A phenylalanine, flanked along its helix by a valine and a tyrosine, lies exposed on the target, a rubrerythrin diiron-binding domain-containing protein from Actinomycetota.

Target sequence: MMLVEQAYCDALRIAFEFEHNGEVFYRQLIDKVTDPFAKKVLVFLADEEVEHTRKIVAFNDHLLGNGDFDIATECSLDLTDRIQKLVEDRMKSTEKGVEPLADDIDIYDIALTMETRSYELYEKALEEAEDERVETFFRFMVAEEQQHYDLLANSKKYLTDPAYYFAEYGGWIFG

Starting design, a 65-residue helical minibinder: SELVDEILEIIKENSSSVDEFAVYLQKAMIAILSEVSKRGLKVKKYIKLMKEMVKELEKYEAENQ

Backbone model:
């Protein structure tokens, strides 16, 4: 028990810090983007970072014997449905689009780098995991970060080429 | 810029891994954004600084595989 706790303590601490910093970062950027959909994506990702910090703490406590963490419930795959709803609401909106600013595109690029780092962090932790519970947790986190990356990448494409993106991606890619 | 380079060297010297460097870099970016907001500095200048910091993360990763 204690050896398992020590082996993963640094990885979970670093992951917690990275997710917490990411949440703060996304929330500070919400008022800096011009496009209303970009704001919704940043809010969504900030909320996801908060949920990830909760799961990391709960999982760490579980490994220490200090609480319940039902992996089957906590690591369920409902993110795809939540992302699909976010994108579908955008695609069905009749609101006028806002001309994208270069700053909005740059903010997407920075966010993509951050999500890439999160993915790499969890992938490295998954490769080093020897405990079946830890493997399951980090595999779930890797899958979550990949979906966050895809959301950002597709949102950036929409921002730079909305006419083509609507024709190509209008729900059938996510649906 | 010379200031960004100095900040990144301090972070690099205090990091034992690429992951730790990335965490400290995030903290620095948040602190800079907070100061930009408090002082009314232009967001455009902040974005330029953030891009420079991201480039240093990529360089550090390549050097410390």
């Amino acid at each position: 028990m204690m050896l398992v706790e020590q082996a993963y303590c640094d990885a979970l601490r670093i992951a917690f810090e990275f997710e917490h910093n990411g949440e703060v970062f996304y929330r500070q950027l919400i008022d800096k983007v011009t496009d209303p959909f970009a704001k919704k994506v940043l809010v969504f990702l900030a909320d996801e970072e908060v949920e990830h910090t909760r799961k990391i703490v709960a999982f760490n406590d579980h490994l220490l014997g200090n609480g319940d963490f039902d992996i089957a419930t906590e690591c369920s795959l409902d993110l795809t449905d939540r992302i699909q709803k976010l994108v579908e609401d955008r695609m069905k909106s009749t609101e006028k689009g806002v001309e994208p600013l270069a700053d909005d595109i740059d903010i997407y690029d920075i966010a993509l780098t951050m999500e890439t780092r999160s993915y790499e962090l969890y992938e490295k932790a998954l490769e080093e995991a020897e405990d079946e519970r830890v493997e399951t947790f980090f595999r779930f986190m890797v899958a979550e970060e990949q979906q966050h990356y895809d959301l950002l990448a597709n949102s950036k494409k929409y921002l730079t080429d909305p006419a083509y993106y609507f024709a190509e991606y209008g729900g059938w890619i996510f649906g | 810029s010379e200031l960004v380079d100095e900040i990144l060297e301090i972070i690099k010297e205090n990091s034992s891994s690429v992951d730790e460097f990335a965490v400290y870099l995030q903290k620095a970016m948040i602190a800079i954004l907070s100061e930009v907001s408090k002082r009314g500095l232009k967001v455009k200048k902040y974005i330029k600084l953030m891009k420079e910091m991201v480039k240093e993360l990529e360089k550090y990763e390549a050097e410390n595989q």

All structures and binding effects here are computed, and none has been checked by experiment. Each round mutates the best binder so far, called the parent sequence.

## Round 1

Binder Gln26 contacts target Phe18 and Asn21, Ile30 meets target Asn21, Val24 and Phe25, and Met50 touches target Phe25 and Ile110. What do Q26S, I30W and M50I do together?

Prediction: The variant is far inferior by the score and cannot be placed reliably. Tryptophan may be too bulky, but no mutation is isolated.

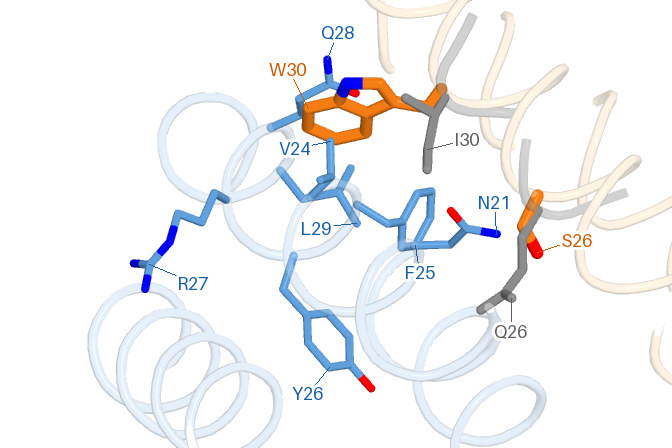
Q26S and I30W overlaid on the parent pose near target Asn21, Val24 and Phe25, with old side chains gray, new ones orange and target residues blue. Each close-up shows one of several predicted models, with close polar atoms joined by dashes; the text goes by what most predictions agree on, which may be fewer bonds.

## Round 2

Binder Ala22 touches target Phe18, Met50 meets target Phe25 and Ile110, and Leu57 rests against target Arg117. How do A22L, M50F and L57V fare?

Prediction: Predicted affinity rises sharply, and all three carry forward. Each keeps its partners, and Leu22 also reaches target Arg117. Leucine and phenylalanine may cover this nonpolar surface more fully, though the credit cannot be divided.

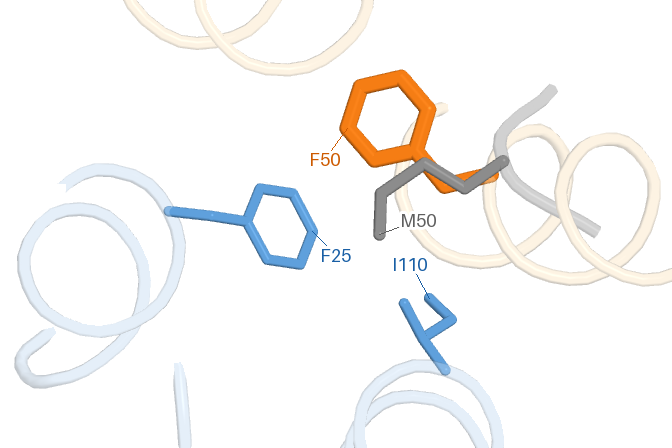
M50F beside target Phe25 and Ile110.

## Round 3

Binder Val18 grazes target Arg117, Glu61 forms a salt bridge with it, and Lys51 pairs with target Asp106 and Asp109. What follows from V18D, K51D and E61D?

Prediction: Binding becomes much less likely, by the model, and no dependable pose emerges. Binder Asp51 may repel the two aspartates, although the other mutations could contribute.

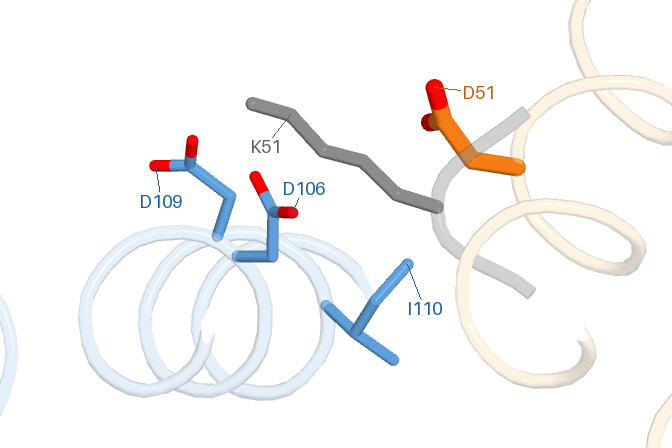
K51D with target Asp106, Asp109 and Ile110.

## Round 4

Binder Val43 lies against target Lys32. What does V43T change?

Prediction: The score holds about level, and valine stays. Threonine keeps the contact, probably because its branched shape is similar.

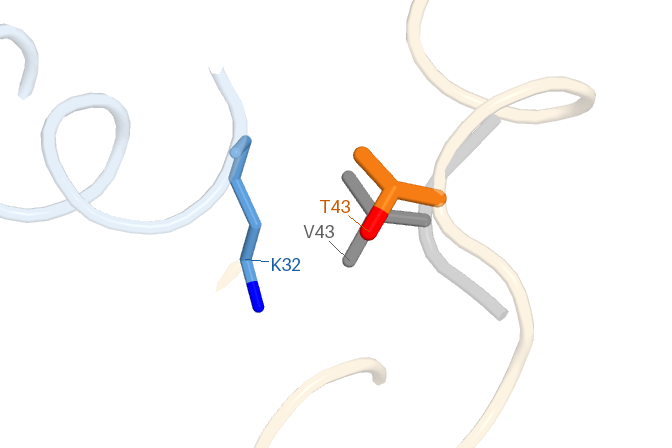
V43T next to target Lys32.

## Round 5

Lys42, in a binder loop, has no lasting target contact. What is the effect of K42D?

Prediction: The variant is superior by the score and becomes the parent sequence. Asp42 also lacks a steady partner, so local contacts do not explain this. The binder shifts, bringing its Val23, Met29 and Lys48 to target Ile14, Met114 and Asp106, respectively.

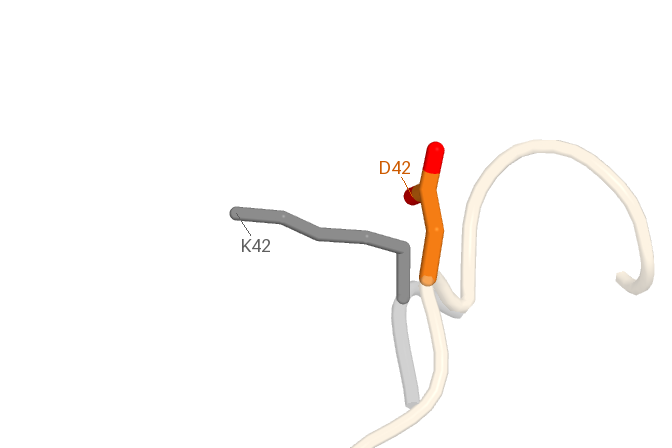
K42D, with no target residue close enough to draw.

## Round 6

Binder Val43 still touches target Lys32. How does V43T fare with K42D present?

Prediction: Predicted affinity is essentially unchanged, and the mutation is left behind. The pose moves, but the Lys32 contact persists, and the added hydroxyl seems to offer little.

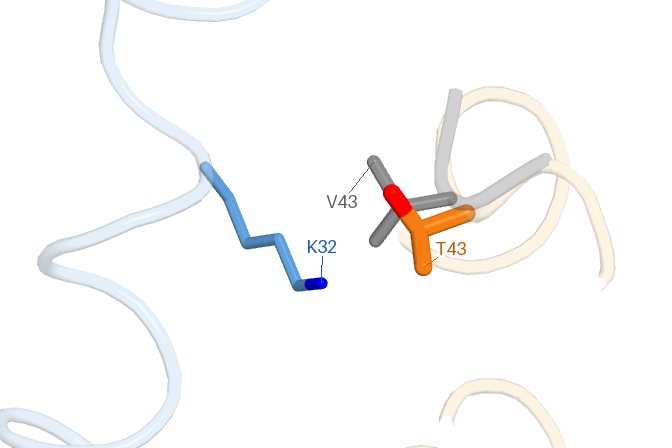
V43T and target Lys32.

## Round 7

Binder Ser34 only brushes target Gln28. What happens with S34K?

Prediction: Predicted affinity falls steeply. No reliable complex is found, perhaps because a long, charged side chain cannot fit where serine does.

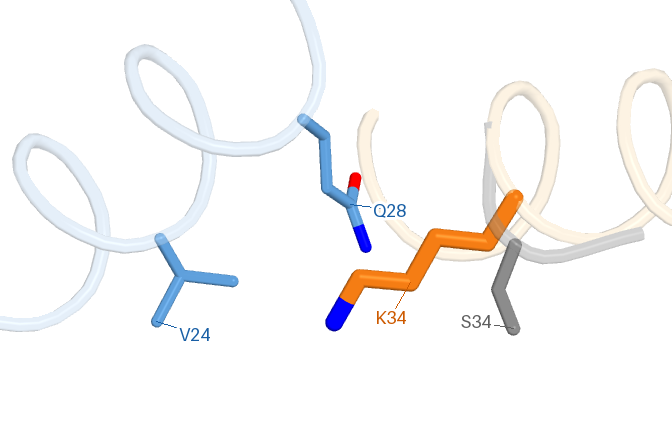
S34K overlaid on the parent pose, near target Val24 and Gln28.

## Round 8

Binder Ser37 makes marginal contact with target Lys32. What does S37D do?

Prediction: By the model, the variant is much more likely to bind, and it becomes the parent sequence. Asp37 forms a salt bridge with Lys32, a charge match that plausibly drives the gain. Binder Leu3 and Ile11 also pick up target Met91 and Ile83.

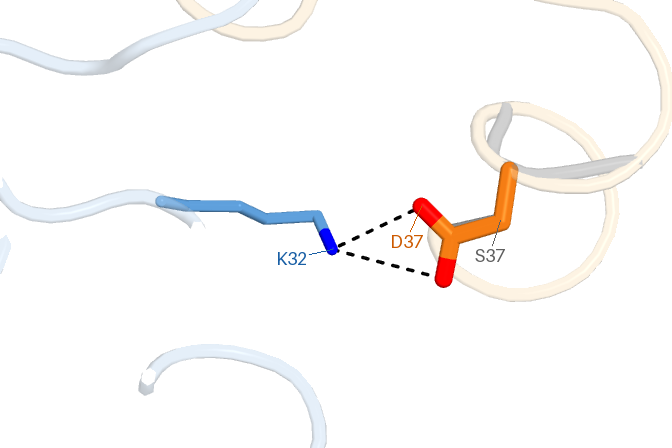
S37D by target Lys32, with the old binder overlaid on the new pose.

## Round 9

Binder Lys44 forms salt bridges with target Glu99 and Asp103. How does K44Y compare?

Prediction: It is inferior by the score. Tyrosine touches target Val33, Ala102 and Asp103 and adds hydrogen bonds, but these apparently do not repay the lost charge pairs.

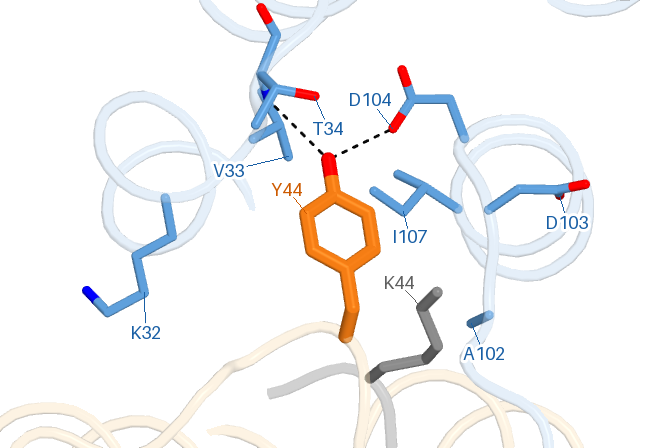
K44Y among target Val33, Thr34, Ala102, Asp103 and Asp104.

## Round 10

Binder Lys44 pairs with target Glu99 and Asp103, Tyr46 touches target Met91, and Lys48 pairs with target Asp103 and Asp106. What comes of K44R, Y46F and K48P?

Prediction: Predicted affinity falls. Arg44 pairs with target Asp104 instead, while Phe46 and Pro48 touch a target loop. Losing the original salt bridges or putting proline in a helix could be responsible; the effects are not separated.

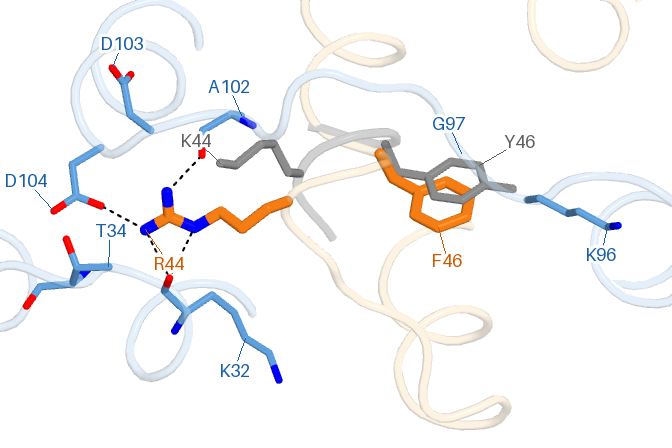
K44R and Y46F near target Lys96, Gly97, Asp103 and Asp104.

## Round 11

Binder Ile32 nestles against target Val87 and Met91. What results from I32F?

Prediction: The variant is far less likely to bind, by the model. Phe32 finds no stable partner, the pose shifts, and the binder's first helix loses contacts. The ring is probably too large for this spot.

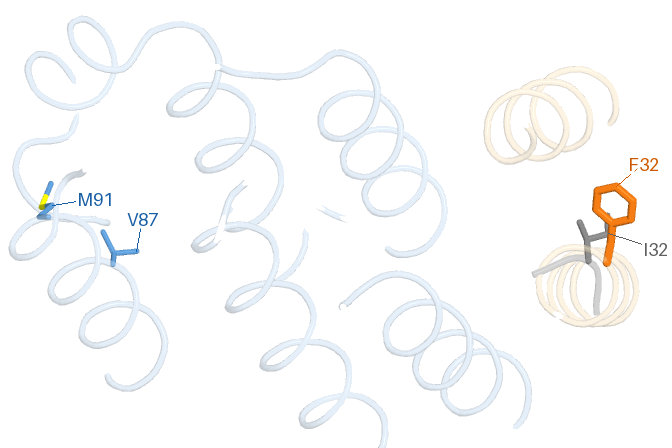
I32F with target Val87 and Met91.

## Round 12

Binder Glu6 touches target Leu86 and forms a salt bridge with target Arg90. What about E6D?

Prediction: The two are about equal by the score, and glutamate stays. Aspartate packs less against Arg90 but retains the salt bridge and the Leu86 contact, which seems sufficient.

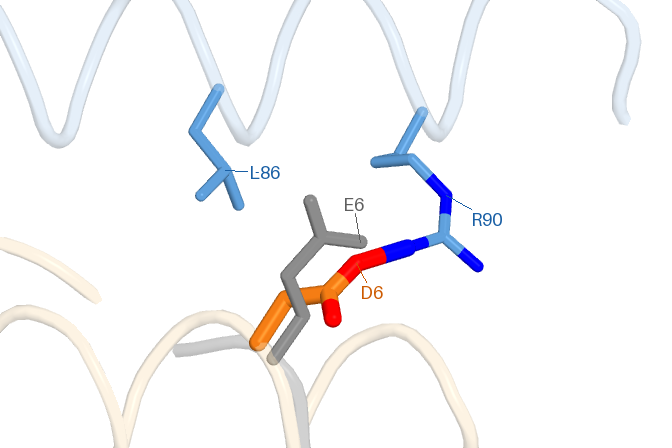
E6D beside target Leu86 and Arg90.

## Round 13

Binder Phe50 sits against target Phe25 and Ile110. How does F50H perform?

Prediction: There is a large fall in predicted affinity. Histidine keeps Ile110 but loses Phe25, suggesting that a smaller, polar ring suits this hydrophobic patch poorly.

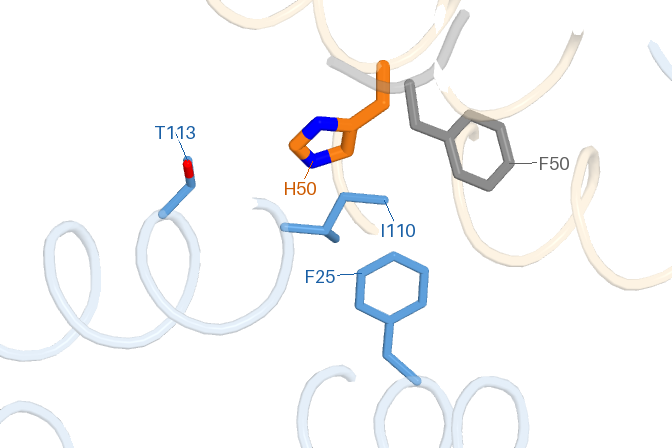
F50H near target Phe25, Ile110 and Thr113.

## Round 14

Binder Leu22 touches target Phe18 and Arg117, while binder Glu35 and Tyr46 touch target Met91, the glutamate also lying near like-charged target Glu88. What do L22P, E35R and Y46N bring?

Prediction: By the score, the result is far inferior. The pose moves, Pro22 keeps only Phe18, and Arg35 and Asn46 disengage. Proline may distort the helix, but any of the three could contribute.

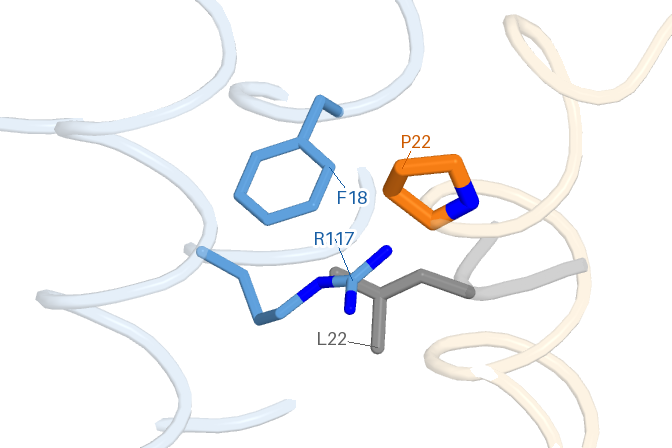
L22P with target Phe18 and Arg117.

## Round 15

Binder Tyr24 rests on target Leu79 and Ile83. Where does Y24L lead?

Prediction: Binding is less likely, by the model. Leucine holds neither contact, presumably because it lacks the ring's reach.

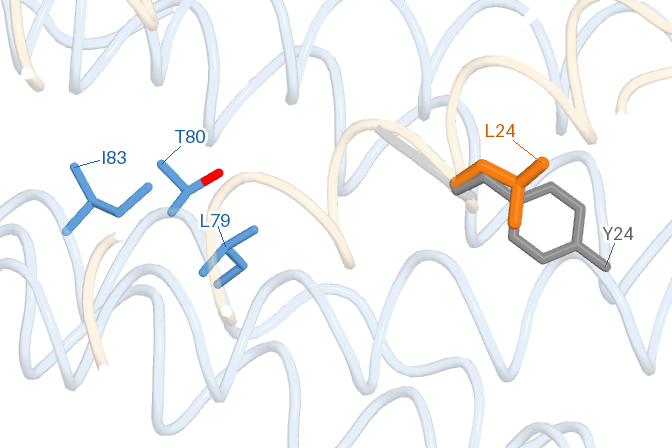
Y24L near target Leu79, Thr80 and Ile83.

## Round 16

Binder Lys27 forms a salt bridge with target Glu17 and touches target Thr80. What is expected of K27H?

Prediction: Predicted affinity falls. In a shifted pose, histidine hydrogen-bonds to target Asn21 instead. Shorter and mostly neutral, it is probably a poor partner for Glu17.

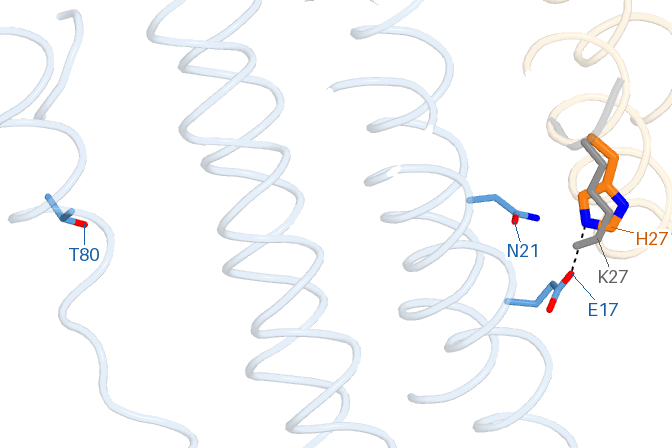
K27H among target Glu17, Asn21 and Thr80.

## Round 17

Binder Leu33 contacts target Phe25, Gln28, Leu29 and Lys32. How does L33E fare?

Prediction: The variant is greatly inferior by the score. Only the Gln28 contact remains, likely because burying a carboxylate against phenylalanine and leucine is costly.

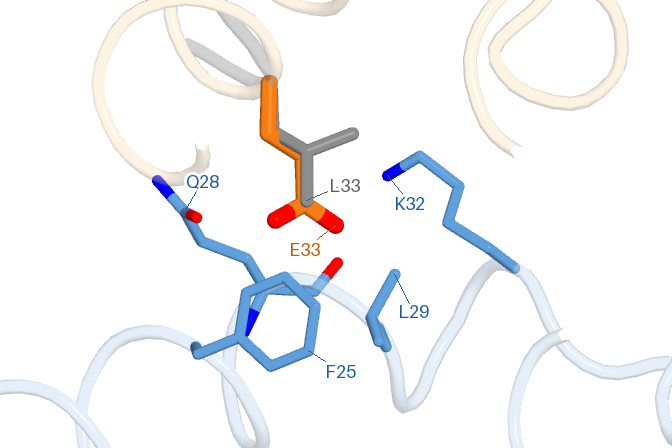
L33E with target Phe25, Gln28, Leu29 and Lys32.

## What the target favors

The best design comes from Round 8. It carries A22L, S37D, K42D, M50F and V57 in place of Leu57 (L57V), with a confidently modelled interface and predicted affinity far above the start.

Final sequence: SELVDEILEIIKENSSSVDEFLVYLQKAMIAILSEVDKRGLDVKKYIKLFKEMVKEVEKYEAENQ

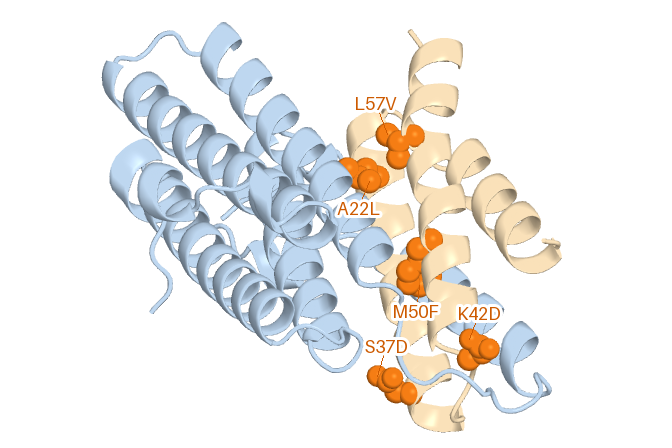
The final complex, with the target pale blue, the binder pale orange and mutated side chains as orange spheres.

The predictions favor a hydrophobic center, with binder Leu33 and Phe50 against target Phe25. Shape appears to matter nearby: binder Ile32 fits target Val87 and Met91, and aromatic Tyr24 reaches target Leu79 and Ile83. Binder Leu22 and Ile30 add packing, though neither is tested alone.

Around this center, the model prefers complementary charges: binder Asp37 for target Lys32, Lys27 for target Glu17, and Lys44 for target Glu99 and Asp103. Binder Lys48 and Lys51 probably help along the same acidic stretch. Either acid serves at binder position 6, valine or threonine at 43, and aspartate is preferred to lysine at 42 for unclear reasons.

The predictions disfavor polar groups against target Phe25, a bulky ring at binder position 32, lysine at 34, trading salt bridges for hydrogen bonds and, less certainly, proline within the helices.